Client: The target is a Staphylococcus carboxymuconolactone decarboxylase-like domain-containing protein: MKNLINNFPEIANTFFSMTNNIQKCSAYSEKQNELILIGIFASHGYERGLKTHVIRALNLGADKDEIYSSIVLGLPVVGIVNINSSLDIAKEIITENEKL

The starting nanobody is: QVQLQESGGGLVQSGGSLRLSCAASRNSSGVFAMGWYRQAPGNQRELVASITGGGTTYYVDSVKGRFTISRDIAENTVYLQMNSLNPEDTAVYYCKGAALDDDKIYDYWGKGTQVTVSS

Computed backbone of the complex, before any changes:
């Protein structure tokens, strides 16, 4: 998003407005939206986006079982490589969230 | 880069109350693992209270029943309500949070806010 924000700020603002409106119009809670997005990002192997949405889900009260389930649901569709990598990424963030 | 800003410190009489606030920068919904630490002169910085996104709290024994941590996730803000203050609570209070920055998780600290409890 940095390059889009810097070079095409009006397009970036439109994208942020669209994302916000999708969240507002969703029939799901904010937590449920994040859990769905975790599954989408995990299945695509998009590591940066996955980390962001795992953090957001944790801040909305998601537990580790909910986050792992969101990732694992993609396994029959996309295979094990992206799912295993995504489970490792989620575990790292969940472990950090439990440290203090 | 995440910035944490504490407010609400000050001078209070023993038995009094203060409420500390820590706001994270508005552009980050990614701050997590938030808590409060304090440091009295000559001492190490110690954990006071922490809160998870799910609302699970931890308190050091010396503040249990007197302090309450809470957070407003929408405002990226964590609070510490401090009741029944005594002079031993005198310290600089620091907010801490973790955040993703450039694909790595880093700890971020506020600048601190002074709490002074007079007898």
């Amino acid at each position: 998003m940095k390059n889009l924000i810097n070079n095409f700020p009006e397009i970036a603002n439109t994208f942020f407005s669209m994302t916000n409106n999708i969240q507002k119009c969703s029939a799901y809670s904010e937590k449920q939206n994040e859990l769905i997005l975790i599954g989408i990002f995990a299945s695509h192997g998009y590591e940066r986006g996955l980390k962001t949405h795992v953090i957001r889900a944790l801040n909305l009260g998601a537990d580790k079982d909910e986050i792992y389930s969101s990732i694992v649901l993609g396994l029959p569709v996309v295979g094990i490589v992206n799912i295993n990598s995504s489970l490792d990424i989620a575990k790292e963030i969940i472990t950090e969230n439990e440290k203090l | 880069q995440v910035q944490l800003q504490e407010s609400g410190g000050g001078l209070v009489q023993s038995g009094g109350s203060l409420r500390l606030s820590c706001a994270a920068s508005r552009n980050s919904s990614g701050v997590f693992a938030m808590g409060w630490y304090r440091q009295a002169p000559g001492n190490q910085r110690e954990l006071v209270a922490s809160i998870t996104g799910g609302g699970t709290t931890y308190y050091v024994d010396s503040v249990k029943g007197r302090f309450t941590i809470s957070r407003d996730i929408a405002e990226n803000t964590v609070y510490l309500q401090m009741n029944s203050l005594n002079p031993e609570d005198t310290a600089v209070y620091y907010c801490k949070g973790a955040a993703l920055d450039d694909d790595k998780i880093y700890d971020y600290w506020g600048k601190g806010t002074q709490v002074t409890v007079s007898s």

Where do they meet?

Consultant: On a mostly helical surface. Numbering each chain sequentially, binder CDR1 touches target Ile55, Asn59 and Asn97, while CDR3 reaches target Arg48, Lys51 and Glu96. All structures and outcomes here are model predictions, and experiments might disagree.

Client: Suppose the nanobody carries G54N. Is it predicted to bind more poorly?

Consultant: No, better. In CDR2, Gly54 only grazes target Leu58 and Gly61. Asn54 rests against both and hydrogen-bonds to target Asn97 and the Leu58 and Ala62 backbones, which likely explains the gain. This mutant becomes the current lead.

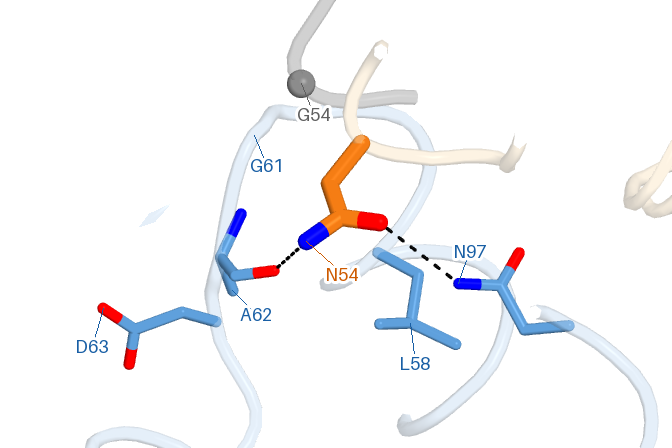
G54N near target Leu58, Gly61, Ala62 and Asn97, with old side chains gray, new ones orange and target residues blue. In every panel, a dashed line is a polar contact in that particular model; the description keeps to bonds found in a majority of the models.

Client: Is G53A/A98K a predicted upgrade or downgrade?

Consultant: An upgrade, and both substitutions stay. Ala53 keeps glycine's backbone hydrogen bond to target Asn97 and adds contact with Leu58 and Asn59. In CDR3, where Ala98 had no lasting partner, Lys98 forms a salt bridge with target Glu96. Either could be responsible.

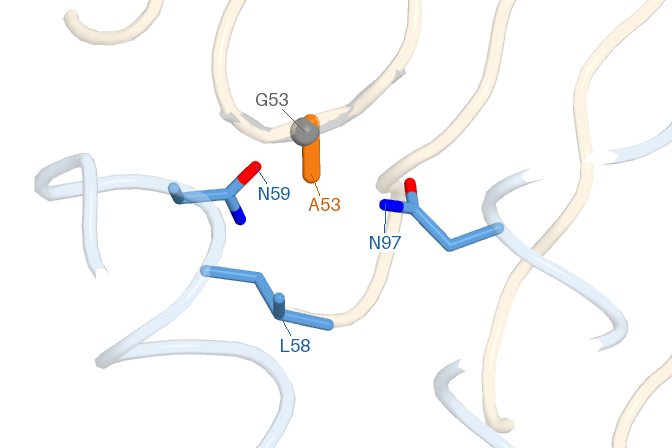
G53A beside target Leu58, Asn59 and Asn97.

Client: Does N54I damage the interface?

Consultant: Yes, predicted binding suffers badly. No reliable pose emerges, perhaps because branched, nonpolar isoleucine cannot replace asparagine's side-chain hydrogen bonds.

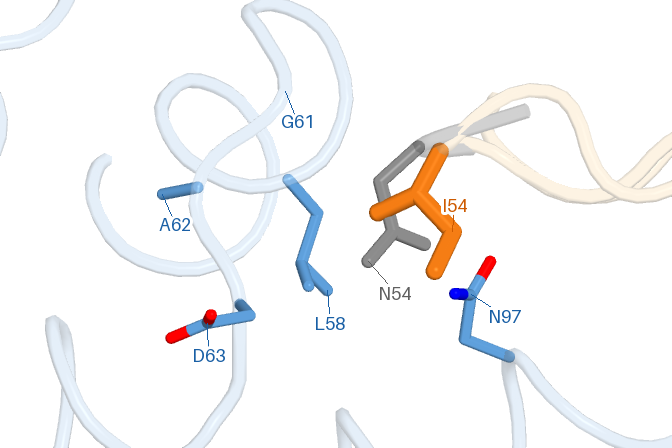
N54I with target Leu58, Gly61, Ala62 and Asn97.

Client: Is D103A tolerated without loss of affinity?

Consultant: Yes, predicted affinity is about unchanged, so the current lead stands. Ala103 gives up the salt bridges to target Arg48 and Lys51 but still touches Arg48 and hydrogen-bonds to Lys51 through its backbone. Those charge pairs apparently add little.

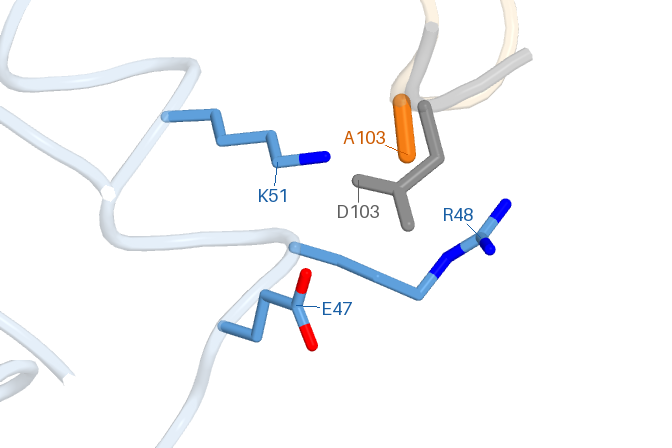
D103A near target Arg48 and Lys51.

Client: Is V31G/L100I expected to bind more strongly or more weakly?

Consultant: Far more weakly, with no dependable pose. Binder Val31 had a backbone hydrogen bond to target Asn59, and binder Leu100 lay against target Lys51 and Ile55. Glycine may loosen CDR1, or isoleucine may fit poorly; the two are inseparable here.

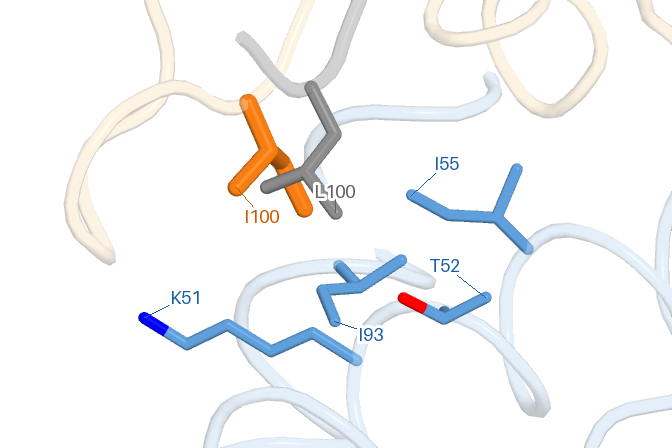
Binder L100I with target Lys51, Thr52 and Ile55.

Client: Suppose N54H is present. Does predicted binding get poorer?

Consultant: Yes, much poorer. His54 touches target Gly61 and Asp63 but makes none of asparagine's hydrogen bonds. Polarity alone seems insufficient.

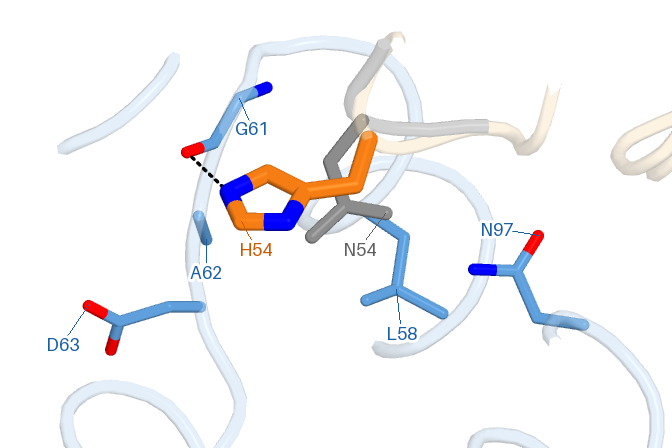
N54H beside target Gly61 and Asp63.

Client: And N54R, upgrade or downgrade?

Consultant: A large predicted downgrade. Arg54 lies along target Leu58 and Gly61 through Asp63 and still bonds to the Ala62 backbone, but the bonds to Leu58 and Asn97 disappear. The spot appears to suit a short side chain.

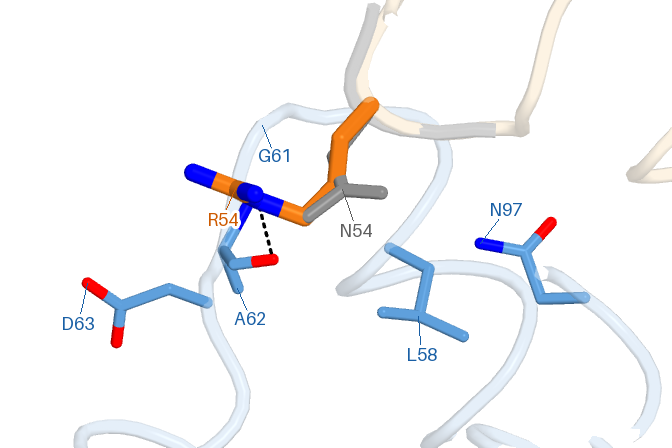
N54R with target Leu58, Gly61, Ala62 and Asp63.

Client: Can you tell me whether T52N harms the interface?

Consultant: Yes, predicted binding suffers. Binder Thr52 sits against target Asn97, and asparagine adds a hydrogen bond to that residue's backbone. However, binder Asn54 loses its bond to target Leu58, and binder Ala33 leaves Asn97. The disturbance probably outweighs the new bond.

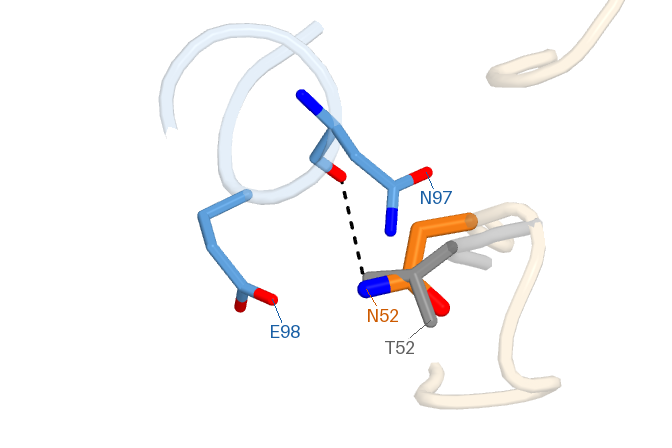
Binder T52N near target Asn97 and Glu98.

Client: Is N54G/K98R tolerated?

Consultant: No, predicted affinity falls. Gly54 keeps only the backbone bond to target Leu58, while Arg98 preserves the salt bridge to target Glu96. Given the earlier G54N gain, I suspect the missing asparagine, though arginine may contribute.

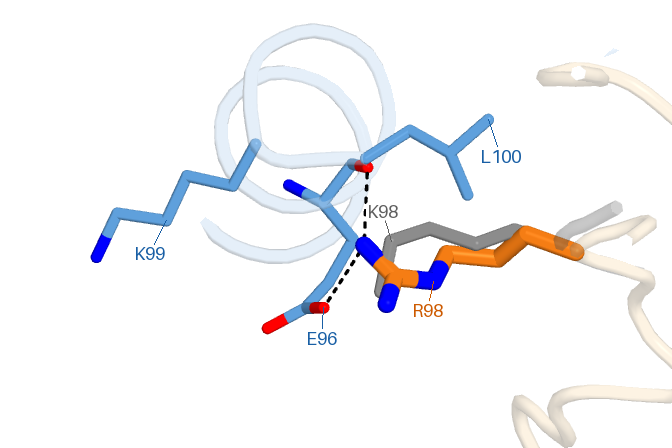
K98R with target Glu96, Lys99 and Leu100.

Client: Pick the word for Y58K/D103G: stronger or weaker?

Consultant: Neither; predicted binding is about equal, and neither substitution is kept. Binder Tyr58 had no stable contact, and lysine merely brushes target Glu98. Gly103 drops both salt bridges but retains the backbone bond to target Lys51.

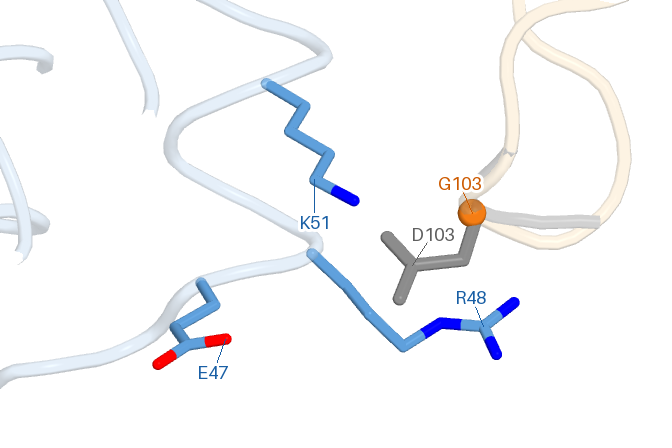
D103G beside target Arg48 and Lys51.

Client: With F32H/D102S, would this be a poorer binder?

Consultant: Yes, the prediction is poorer. In CDR1, His32 keeps phenylalanine's contacts with target Ile55 and Asn97 and hydrogen-bonds to the latter, but lets go of Glu96. Ser102 forfeits aspartate's salt bridge to target Lys2. The cost could come from a more polar ring beside Ile55, the lost charge, or both.

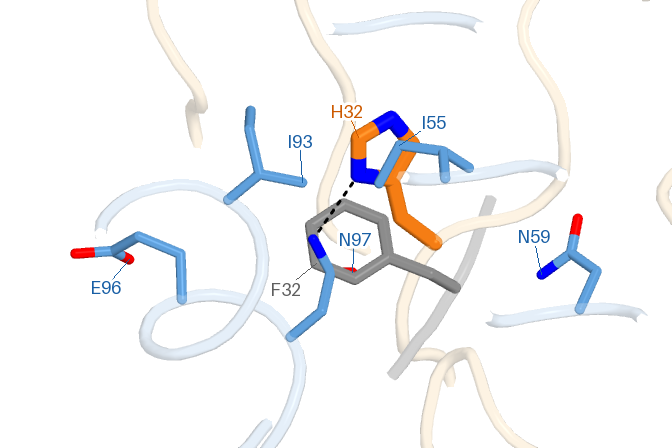
F32H with target Ile55, Glu96 and Asn97.

Client: Is D103G alone an upgrade or a downgrade?

Consultant: A sideways move in predicted binding, so it is not adopted. The salt bridges to target Arg48 and Lys51 go, while the backbone bond to Lys51 persists, again suggesting this side chain is dispensable.

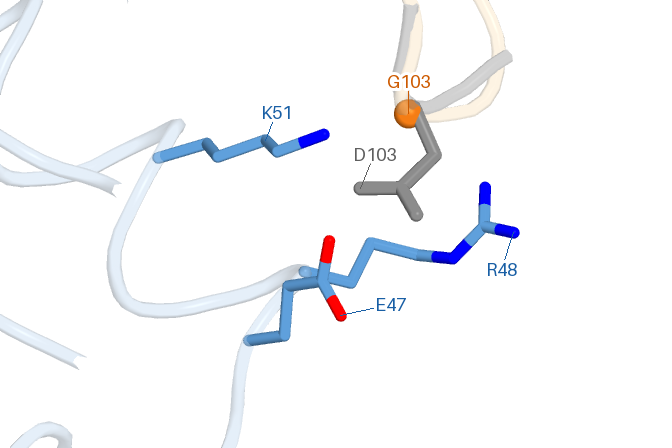
D103G near target Glu47, Arg48 and Lys51.

Client: Does A33D/N54W hurt the interface?

Consultant: Yes, predicted binding suffers severely, and no convincing pose is found. Aspartate puts a charge where binder Ala33 met target Asn97, and tryptophan replaces Asn54's compact amide with a bulky ring. Either might be disruptive.

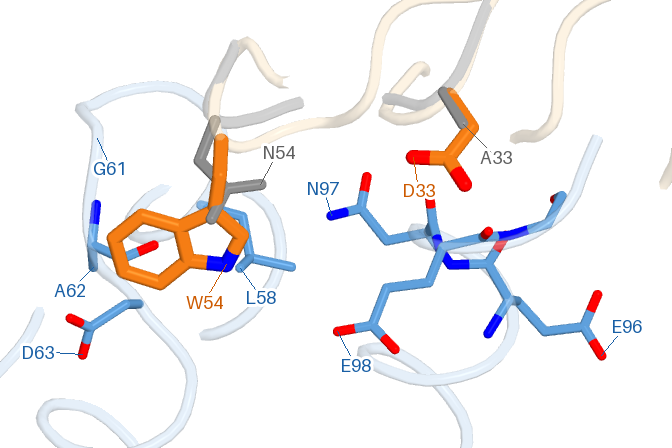
A33D/N54W laid onto the current lead's pose, with target Leu58, Gly61, Glu96 and Asn97.

Client: Is G35T tolerated without losing affinity?

Consultant: Yes, predicted affinity holds, and the current lead remains. Binder Gly35 skims target Leu100, whereas threonine finds no consistent partner. Binder Ser28 and Ser29 gain contacts while Tyr37 and Ser50 lose theirs with target Leu100, possibly an even trade.

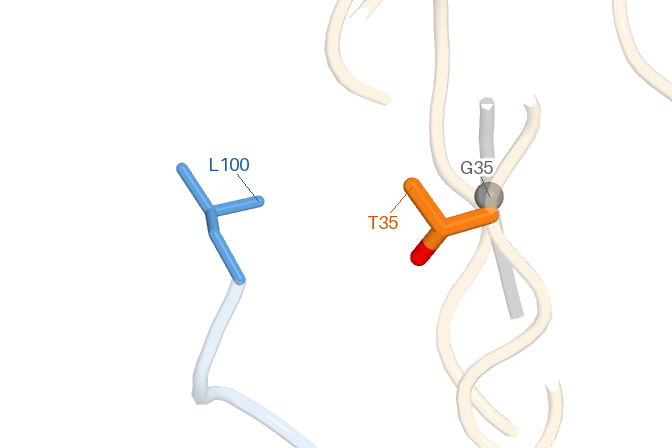
G35T near target Leu100.

Client: Stronger or weaker for T52H/K96I?

Consultant: Much weaker, by prediction. Binder His52 bonds to the target Asn97 backbone and reaches Glu98, but binder Asn54 loses its side-by-side contact with target Leu58. Binder Ile96 still touches target Leu100 but cannot donate lysine's hydrogen bond to its backbone. Both could contribute.

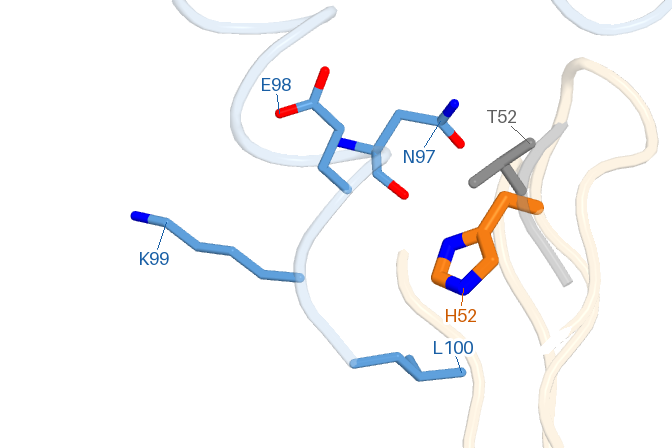
Binder T52H with target Asn97 and Glu98.

Client: Suppose we have G35K/D103A. Is predicted binding poorer?

Consultant: No, better, and this becomes the current lead. Unlike glycine, Lys35 reaches the target's C-terminus, lying against Leu100 and hydrogen-bonding to the Lys99 and Leu100 backbones. Ala103 again sheds its salt bridges. Since D103A alone was neutral, and G35T shifted the surrounding contacts similarly without benefit, lysine's reach likely supplies the gain.

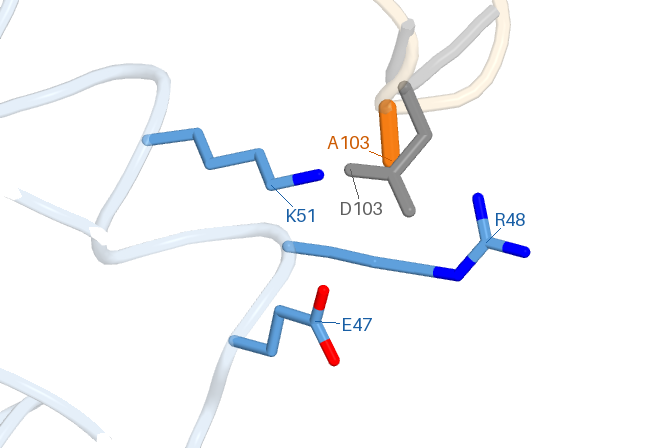
D103A beside target Arg48 and Lys51.

Client: Is T52V an upgrade or a downgrade?

Consultant: A steep predicted downgrade. Valine resembles threonine in shape and still touches target Asn97, yet binder Asn54 loses its hydrogen bonds to target Ala62 and Asn97. Every replacement for binder Thr52 costs Asn54 some contact, so its hydroxyl and small size may help position CDR2.

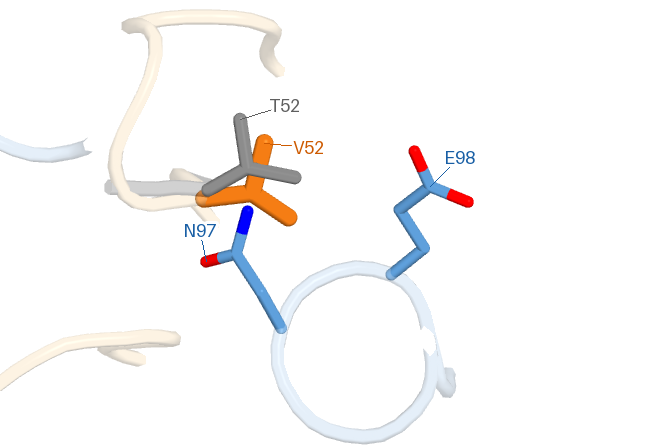
Binder T52V near target Asn97 and Glu98.

Client: Which design is best overall?

Consultant: The one carrying G35K/G53A/G54N/A98K/D103A, predicted to bind far better than the start, with a confidently modelled interface: QVQLQESGGGLVQSGGSLRLSCAASRNSSGVFAMKWYRQAPGNQRELVASITANGTTYYVDSVKGRFTISRDIAENTVYLQMNSLNPEDTAVYYCKGKALDDAKIYDYWGKGTQVTVSS

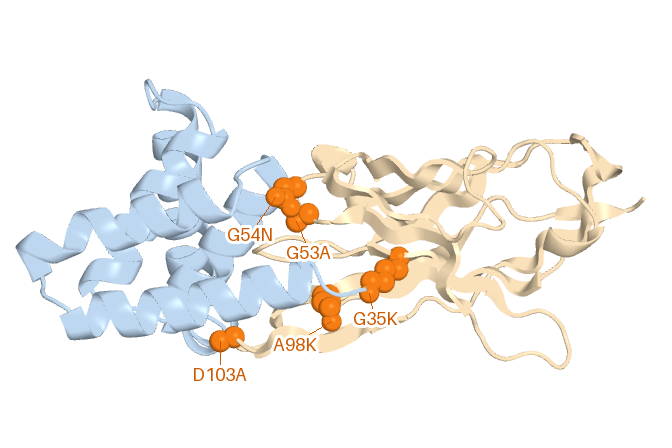
The final complex, target pale blue and binder pale orange, with side chains that differ from the start as orange spheres.

Client: What does this target want from a binder?

Consultant: The predictions favor a compact CDR2 against target Leu58 through Ala62 and Asn97: Asn54 for hydrogen bonds, with Thr52 and Ala53 beside it. They favor Lys35 reaching the target's terminal backbone and, less certainly, Lys98 pairing with target Glu96. Binder Phe32 and Leu100 give nonpolar cover to target Ile55, though neither was changed alone. Binder position 103 keeps its backbone bond to target Lys51 with aspartate, alanine or glycine, so it seems to need no charge.

The predictions argue against bulky or nonpolar side chains at binder position 54, against replacing binder Thr52, and against adding a hydrogen bond at the expense of neighboring contacts.